# Mutating a minibinder against a formyl transferase

The target is a formyl transferase from Actinomycetes, possibly a single domain of it.

Target sequence: MVGAMTTRFVLITEANSLFGYEFLRRLLADERSVLSAVITRTPGVLCDYYLDDDVQVDVAADARANGVDVYQAEDPNAPEIVEAMRTLAPDYIIVANYQLQVGRALRDVPTVDIINFHPSPLPRYAGLAPYFWMAKNHETQGGVSAIRMSAGLDDGPLIAQQLLSLRGDETADEIRSSHFEASWRLFELVLPTLHDRSYRSWPQDLSLRTYYGAPPQRVLSTA

Starting binder sequence: SFDDLVDSALEELSEDFDDEFVDLIADILFAIGDYFDELAGDDEDATERFEYKVDDDESLLLKVVYVSGDDDGPGTDPFIFYVSDAFKDR

Computed backbone of the complex, before any changes:
């Protein structure tokens, strides 16, 4: 009986991710979900996206406070990490804001899927800091995407997407806020379909793909 | 109204899909409708549209669109989902 039991998750995110923190909170709050573990980075390694933010979060500390095991990994693909995840046997791994590659061995651990939430209208704005590049480009069509993770960067099949209209003059912070909020809402809508395994996916039209690397360091945080 | 569109779609889907899947679709659509109510506020001219398409493998592509009352085009912020009735075990 699908849906009569709980669904087991592992979350992979940066320790200071405002984005990933809300995925943690939603998994902890959902009655059908069991969060078995969180994977972050080496202790003290923080994602640059949030260093200048007034609000700071600690995903690792909050997960531990809620009885969730935390793996602070220099290399998430290390054999001992992969084997620990295999022992947990999660149904899904959720990836939300993680700057290291998730290798094949770790991607193959979940019994159902590994799913990445990316705050851009994939295939456009693949890569890093999509909200900065959308602001810089005066983008008028934003969006947020949930994909099945593949070997490539942000190029896996889409599970769900919300497109978001933009004026074209928003700041990077405004775009970040709206796209984070929309991504959290998208996760809430997708989550029941993970429990029931009713989601399906469709391939991205990769001919439309755009890819962006890291922004210029000193102007990144507030543009 | 959006609720009327949803009720009509659910009635139509119930002919081909089992109750658990139809209930899931209803939950998704009403959650989106609550969000659209938040967006509209007191904009009496705002409208919502709902479209779905059934693929050859009986998968359902849902597209739910909010249209502001003062917009000059079709929806501005579509949600796009792709789902299938897992209980049929296709």

All structures and changes in binding described here come from prediction, not measurement.

## T76Y

Binder T76, in strand 3, makes a backbone hydrogen bond to target S165. Does T76Y confer improved recognition of the target?

Prediction: Yes, recognition improves greatly. Y76 only grazes S165, while binder D77 gains a backbone hydrogen bond to target Q162 and binder F79 leaves target R185. These contacts do not readily explain the gain. T76Y joins the parent sequence, the best design so far, on which each new mutant is built.

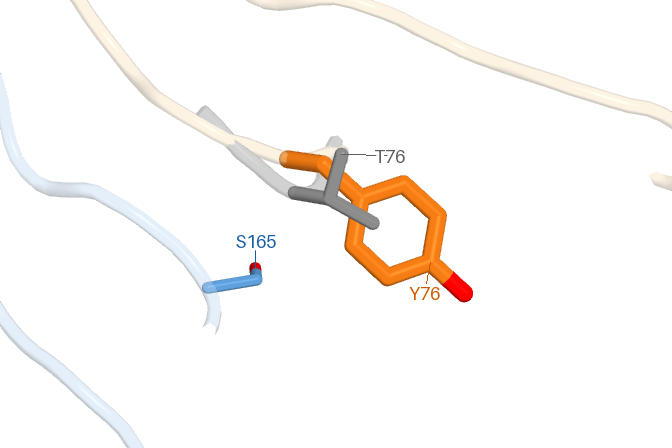
T76Y beside target S165, with the old side chain gray, the new one orange and target residues blue. The close-ups each come from a single predicted structure, whose polar contacts are dashed; the discussion ignores those that don't recur across predictions.

## I80S

Binder I80, in strand 3, pairs its backbone with target Q161 and rests against target W202. Is I80S positive, negative or null for affinity?

Prediction: Strongly negative, most likely. Serine keeps the backbone pairing but loses W202. It is probably too small and polar to cover that aromatic ring.

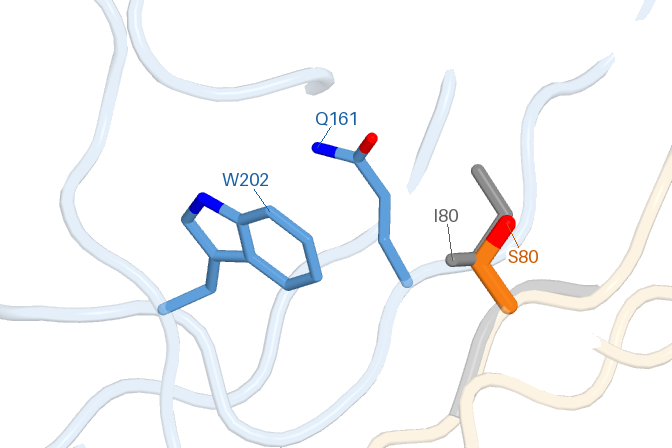
I80S with target Q161 and W202.

## Y35Q and I80Y

Binder Y35, in helix 2, lies against target R185 and hydrogen-bonds to it, while I80 meets target Q161 and W202. Any binding penalty from Y35Q with I80Y?

Prediction: Yes, a large one, and no reliable binding pose emerges. Losing one ring or crowding in another could be responsible; this pair cannot separate them.

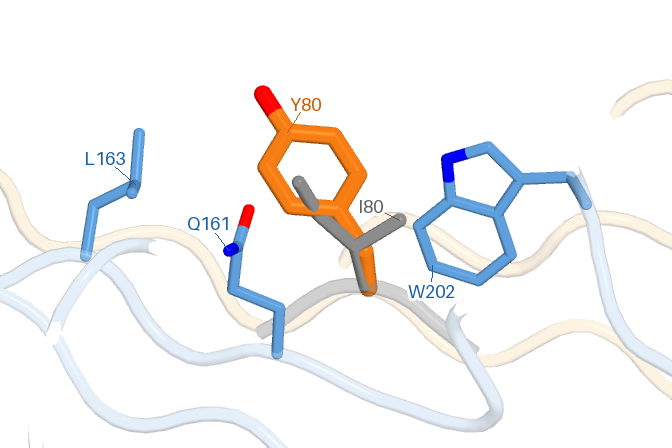
I80Y with target Q161, L163 and W202.

## S59E

Binder S59, in strand 2, only brushes target R200. Does S59E improve recognition?

Prediction: No, recognition worsens sharply. E59 forms a salt bridge with R200, and binder Y76 gains a backbone hydrogen bond to the target as D77 loses one. The contacts leave the drop unexplained, but show that a modelled salt bridge guarantees no benefit.

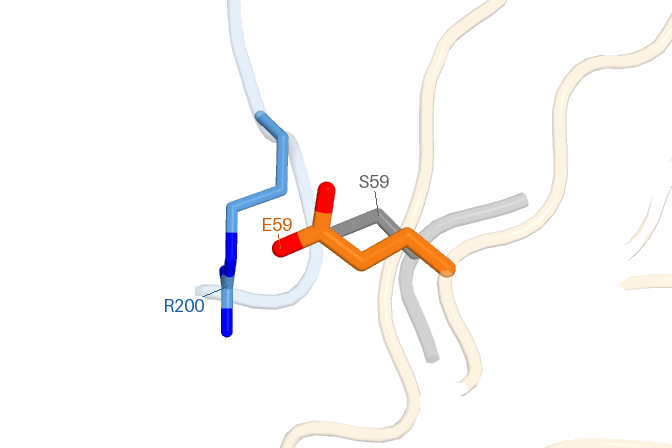
S59E with target R200.

## Y35F and V83A

Binder Y35 hydrogen-bonds to target R185, and V83, in strand 3, skims target T193 and S198 through R200. How would you rate Y35F with V83A for affinity: positive, negative or null?

Prediction: Very negative, most likely. F35 touches target Q162 and R185 without the hydrogen bond, and A83 no longer reaches T193. Despite new contacts elsewhere, binder F81 loses target L186 and L189, suggesting disturbed hydrophobic packing. Either mutation may contribute.

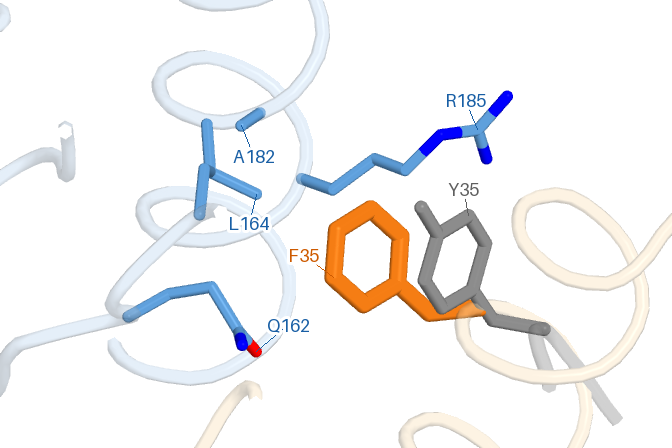
Y35F with target Q162, L164, A182 and R185.

## D77P and I80M

Binder D77, in strand 3, touches target L164 and hydrogen-bonds to Q162 and S165; I80 meets target Q161 and W202. Is there a binding penalty from D77P with I80M?

Prediction: Yes, a heavy one, with no dependable placement on the target. Proline lacks an amide hydrogen and may distort the strand, while methionine gives up isoleucine's strand-favoring branch. The blame cannot be divided.

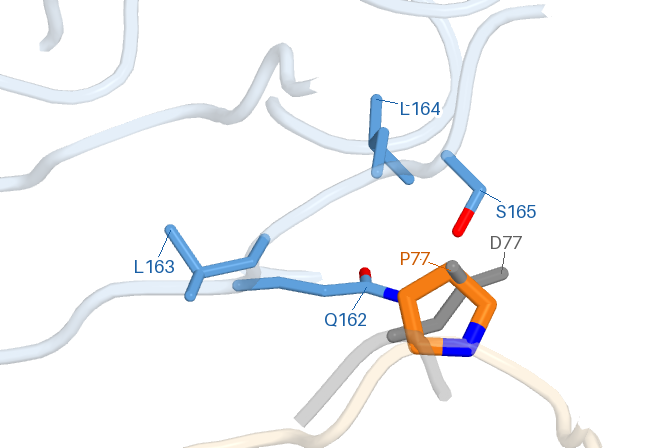
D77P with target Q162, L163, L164 and S165.

## I32Y

Binder I32, in helix 2, sits against target L189. Does I32Y confer better recognition?

Prediction: No, recognition is far worse, and the bound arrangement becomes uncertain. A bulky ring with a polar tip probably fits poorly where two aliphatic side chains meet.

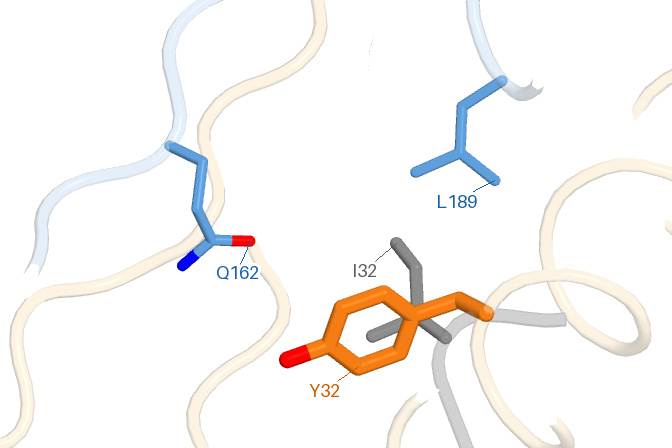
I32Y with target Q162 and L189.

## F79L

Binder F79, in strand 3, lies against target Q162 and L189. Would you rate F79L positive, negative or null for affinity?

Prediction: Most likely negative, by a wide margin. No convincing complex is found. Leucine is still hydrophobic, so the position seems to need the reach or flat face of the ring.

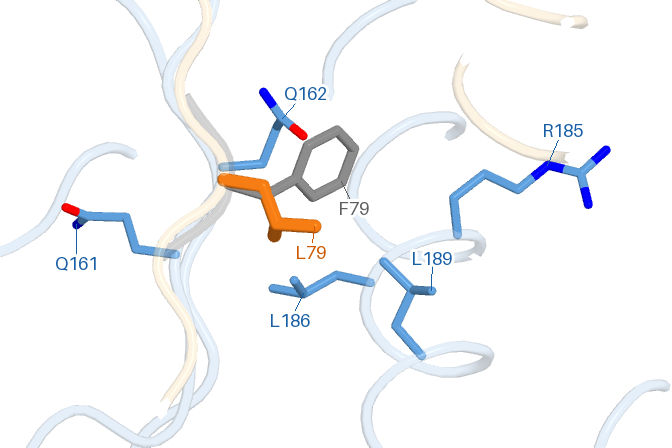
F79L with target Q161, Q162, R185, L186 and L189.

## L24Y and F36Q

In binder helix 2, L24 contacts target P192 and T193, and F36 just reaches target Q162. Any binding penalty from L24Y with F36Q?

Prediction: Yes, a severe one, and the pose is unresolved. Tyrosine may crowd the target helix, or glutamine may weaken the binder's own hydrophobic packing. Neither is tested alone.

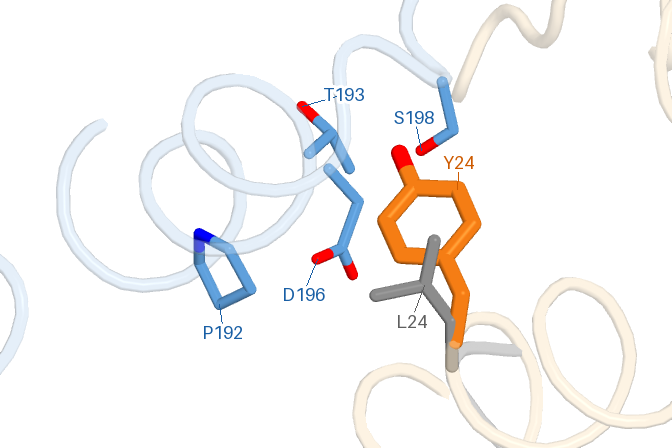
L24Y, laid onto the parent's pose, with target P192, T193, D196 and S198.

## F81Y

Binder F81, in strand 3, nestles among target A160, L186 and L189. Does F81Y improve recognition of the target?

Prediction: No, recognition falls steeply, leaving no trustworthy pose. The only addition is a hydroxyl, which probably finds neither room nor a hydrogen-bond partner in this nonpolar patch.

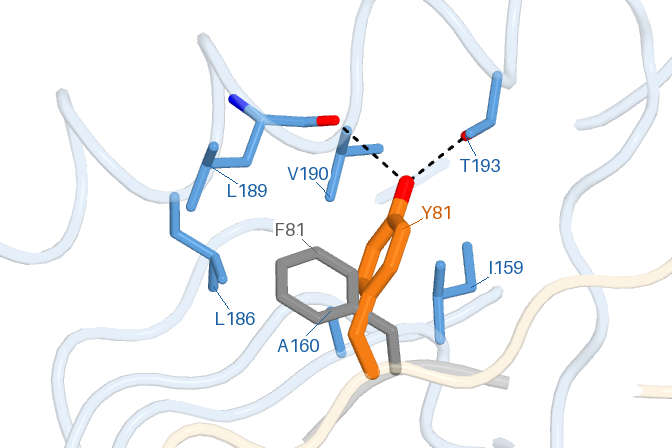
F81Y with target I159, A160, L186, L189, V190 and T193.

## D77F

Binder D77 hydrogen-bonds to target Q162 and S165 and leans on L164. Is D77F positive, negative or null for affinity?

Prediction: Strongly negative, most likely. F77 keeps the L164 contact but none of those hydrogen bonds. Polar bonding here appears to be worth more than added hydrophobic surface, even though binder Y76 gains a backbone bond to target S165.

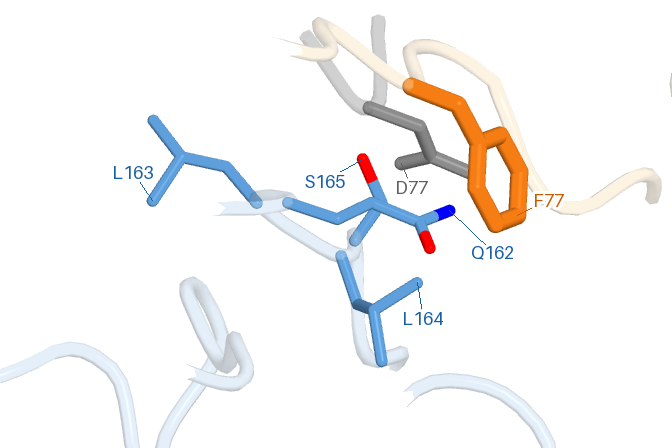
D77F with target Q162, L163, L164 and S165.

## Y76H and A86H

Binder Y76 lightly touches target S165, and A86, in the loop after strand 3, rests on target S198. Do Y76H and A86H carry a binding penalty?

Prediction: Yes, a penalty. H76 still only grazes S165, and H86 has no lasting target contact. Alanine's small size may suit that spot, although losing the favorable tyrosine could also explain the result.

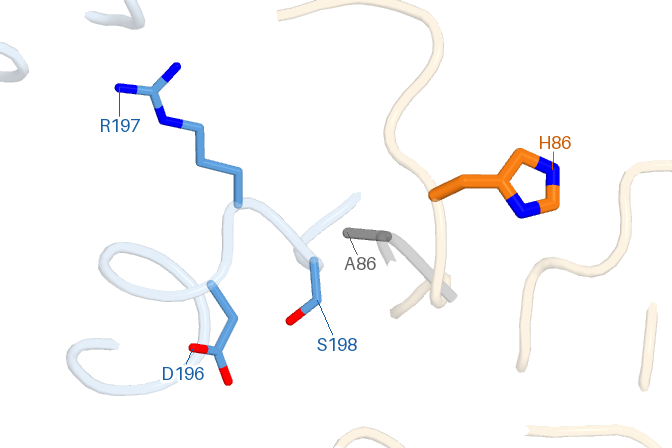
A86H with target D196, R197 and S198.

## I80T

Binder I80 pairs with the backbone of target Q161 and contacts W202. Does I80T confer improved recognition?

Prediction: No, recognition worsens, though less than with serine. T80 keeps both contacts, while binder D77 loses its backbone bond to target Q162. Threonine's branch and methyl group probably replace part of what isoleucine supplies.

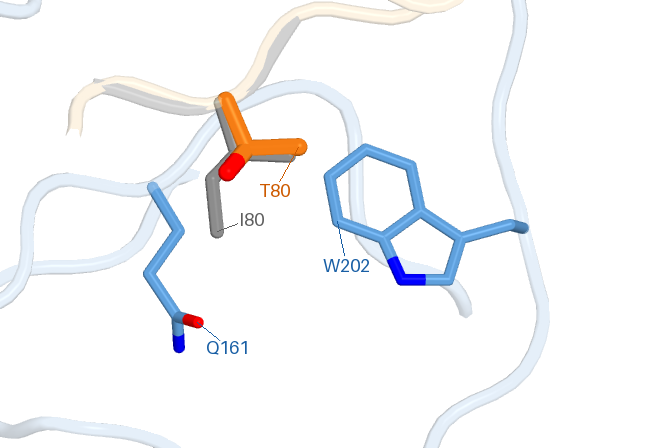
I80T with target Q161 and W202.

## Y35F

Binder Y35 offers target R185 both a ring and a hydrogen bond. On its own, does Y35F rate as positive, negative or null for affinity?

Prediction: Very negative, most likely. F35 stays against R185 without the hydrogen bond, and a new salt bridge from binder E38 to that arginine does not compensate. The hydroxyl appears important, and its removal could suffice to explain the earlier loss with V83A.

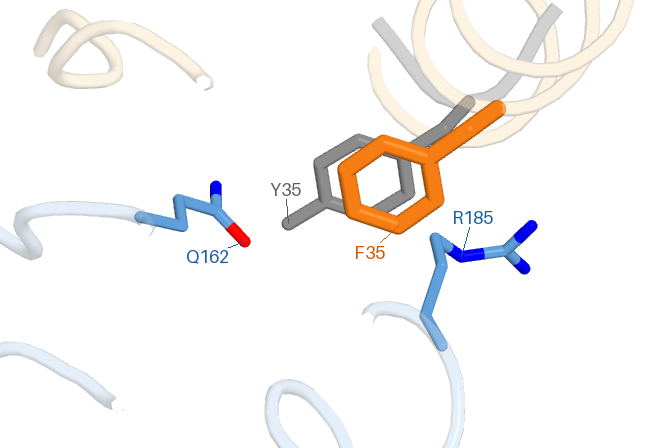
Y35F with target Q162 and R185.

## L61M and P78T

Binder L61, in strand 2, has no consistent target contact. P78, in strand 3, touches target L163 and pairs with its backbone. Any binding penalty from L61M with P78T?

Prediction: None; it's a bonus. M61 reaches target W202, and T78 keeps only the backbone pairing. Binder P74 gains a backbone bond to target S165, Y76 settles on target L163 and L164, and D77 gives up several contacts.

Methionine's reach and threonine's preference for strands may both help, but neither is isolated. Both mutations join T76Y in the parent sequence.

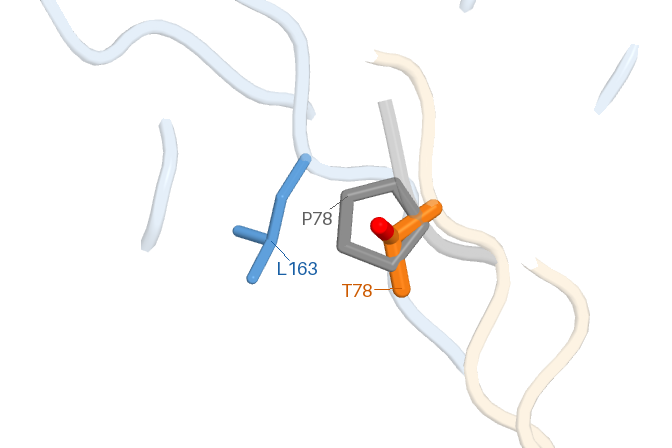
P78T with target L163.

## D77T and V83L

In this parent sequence, D77 touches and hydrogen-bonds to target Q162, and V83 contacts target S198. Does D77T with V83L improve recognition?

Prediction: No; recognition is essentially unaffected. T77 bonds to target Q162 and the L163 backbone and touches L164, while L83 shifts to target T193. Binder Y82 gains target L158 and I159, but M61 and I80 both lose target W202. Gains and losses may cancel, and the parent sequence stays.

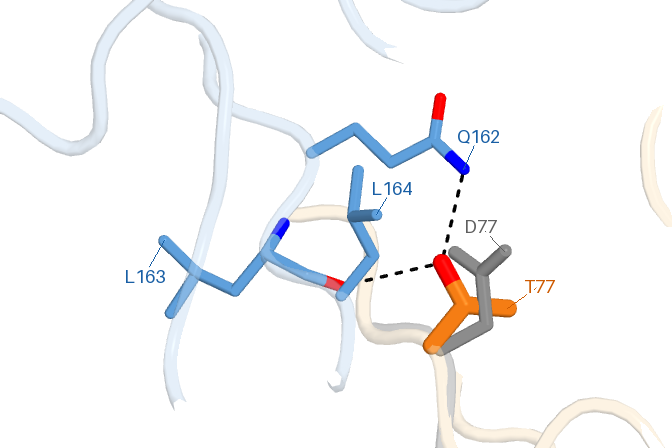
D77T, from the double mutant, with target Q162, L163 and L164.

## D77T

Binder D77 again starts from its contacts with target Q162. Is D77T alone positive, negative or null for affinity?

Prediction: Null, most likely. T77 makes the same contacts as in the double mutant, while binder Y76 loses target L163. A small hydrogen-bonding side chain seems sufficient here, with or without charge. The mutation is not carried forward.

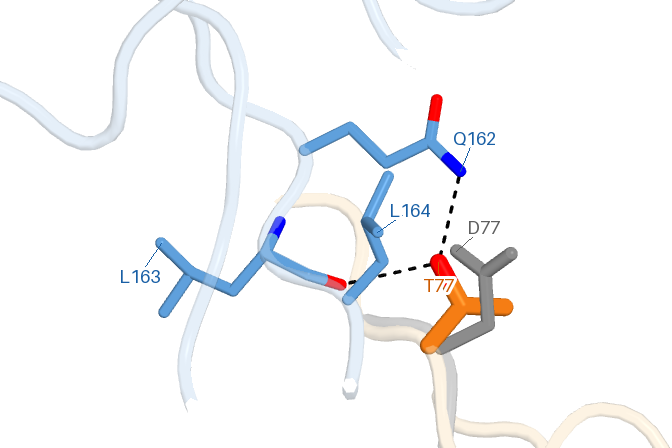
D77T with target Q162, L163 and L164.

## D77F and I80R

Binder D77 hydrogen-bonds to target Q162, and I80 meets target Q161 and W202. Any binding penalty from D77F with I80R?

Prediction: Yes, a large one. F77 touches target Q162 and L164 without hydrogen bonding, and R80 keeps both of isoleucine's contacts. D77F alone is unfavorable in the earlier parent, and a charge replacing hydrophobic I80 may add to the cost.

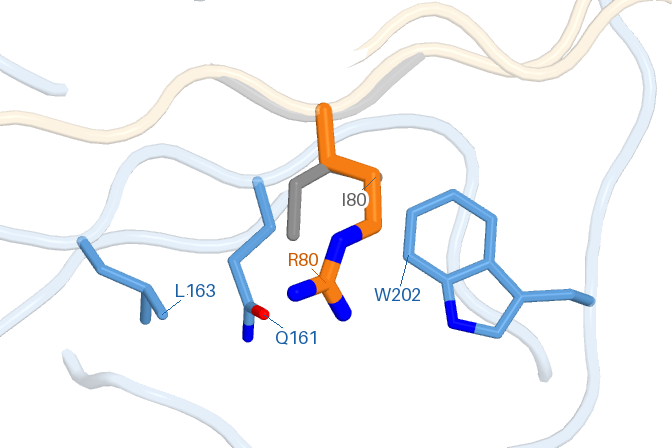
I80R with target Q161, L163 and W202.

## What the target wants from a binder

The best design carries L61M, T76Y and P78T, and is predicted to bind far better than the start, with a confidently modelled interface.

Final binder sequence: SFDDLVDSALEELSEDFDDEFVDLIADILFAIGDYFDELAGDDEDATERFEYKVDDDESLMLKVVYVSGDDDGPGYDTFIFYVSDAFKDR

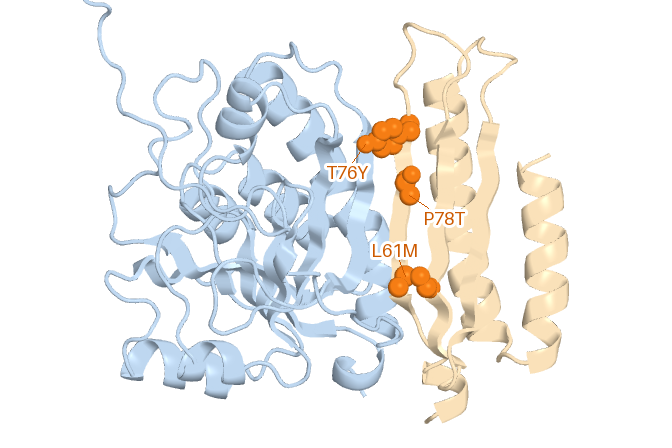
The final complex, with the target pale blue, the binder pale orange and side chains that differ from the start as orange spheres.

The predictions favor a binder built around strand 3 and the loop after it, with positions 76, 78, 80, 82 and 84 pairing backbone to backbone with target S165, L163, Q161, R200 and S198, respectively. Along that strand, they favor tyrosine at 76, a small hydrogen-bonding residue at 77, isoleucine at 80 beside target W202, and phenylalanines at 79 and 81 against target L189. M61 and T78 are favored as a pair. In binder helix 2, the preference is for aliphatic I32 against target L189 and for Y35, hydroxyl included, beside target R185, although the final model shows only packing there.

The predictions argue against polar replacements at binder position 80, leucine at 79, tyrosine at 32 or 81, phenylalanine at 77 and glutamate at 59. Even conservative changes depend on their surroundings: adding a hydroxyl at 81 and removing one at 35 both carry large predicted penalties.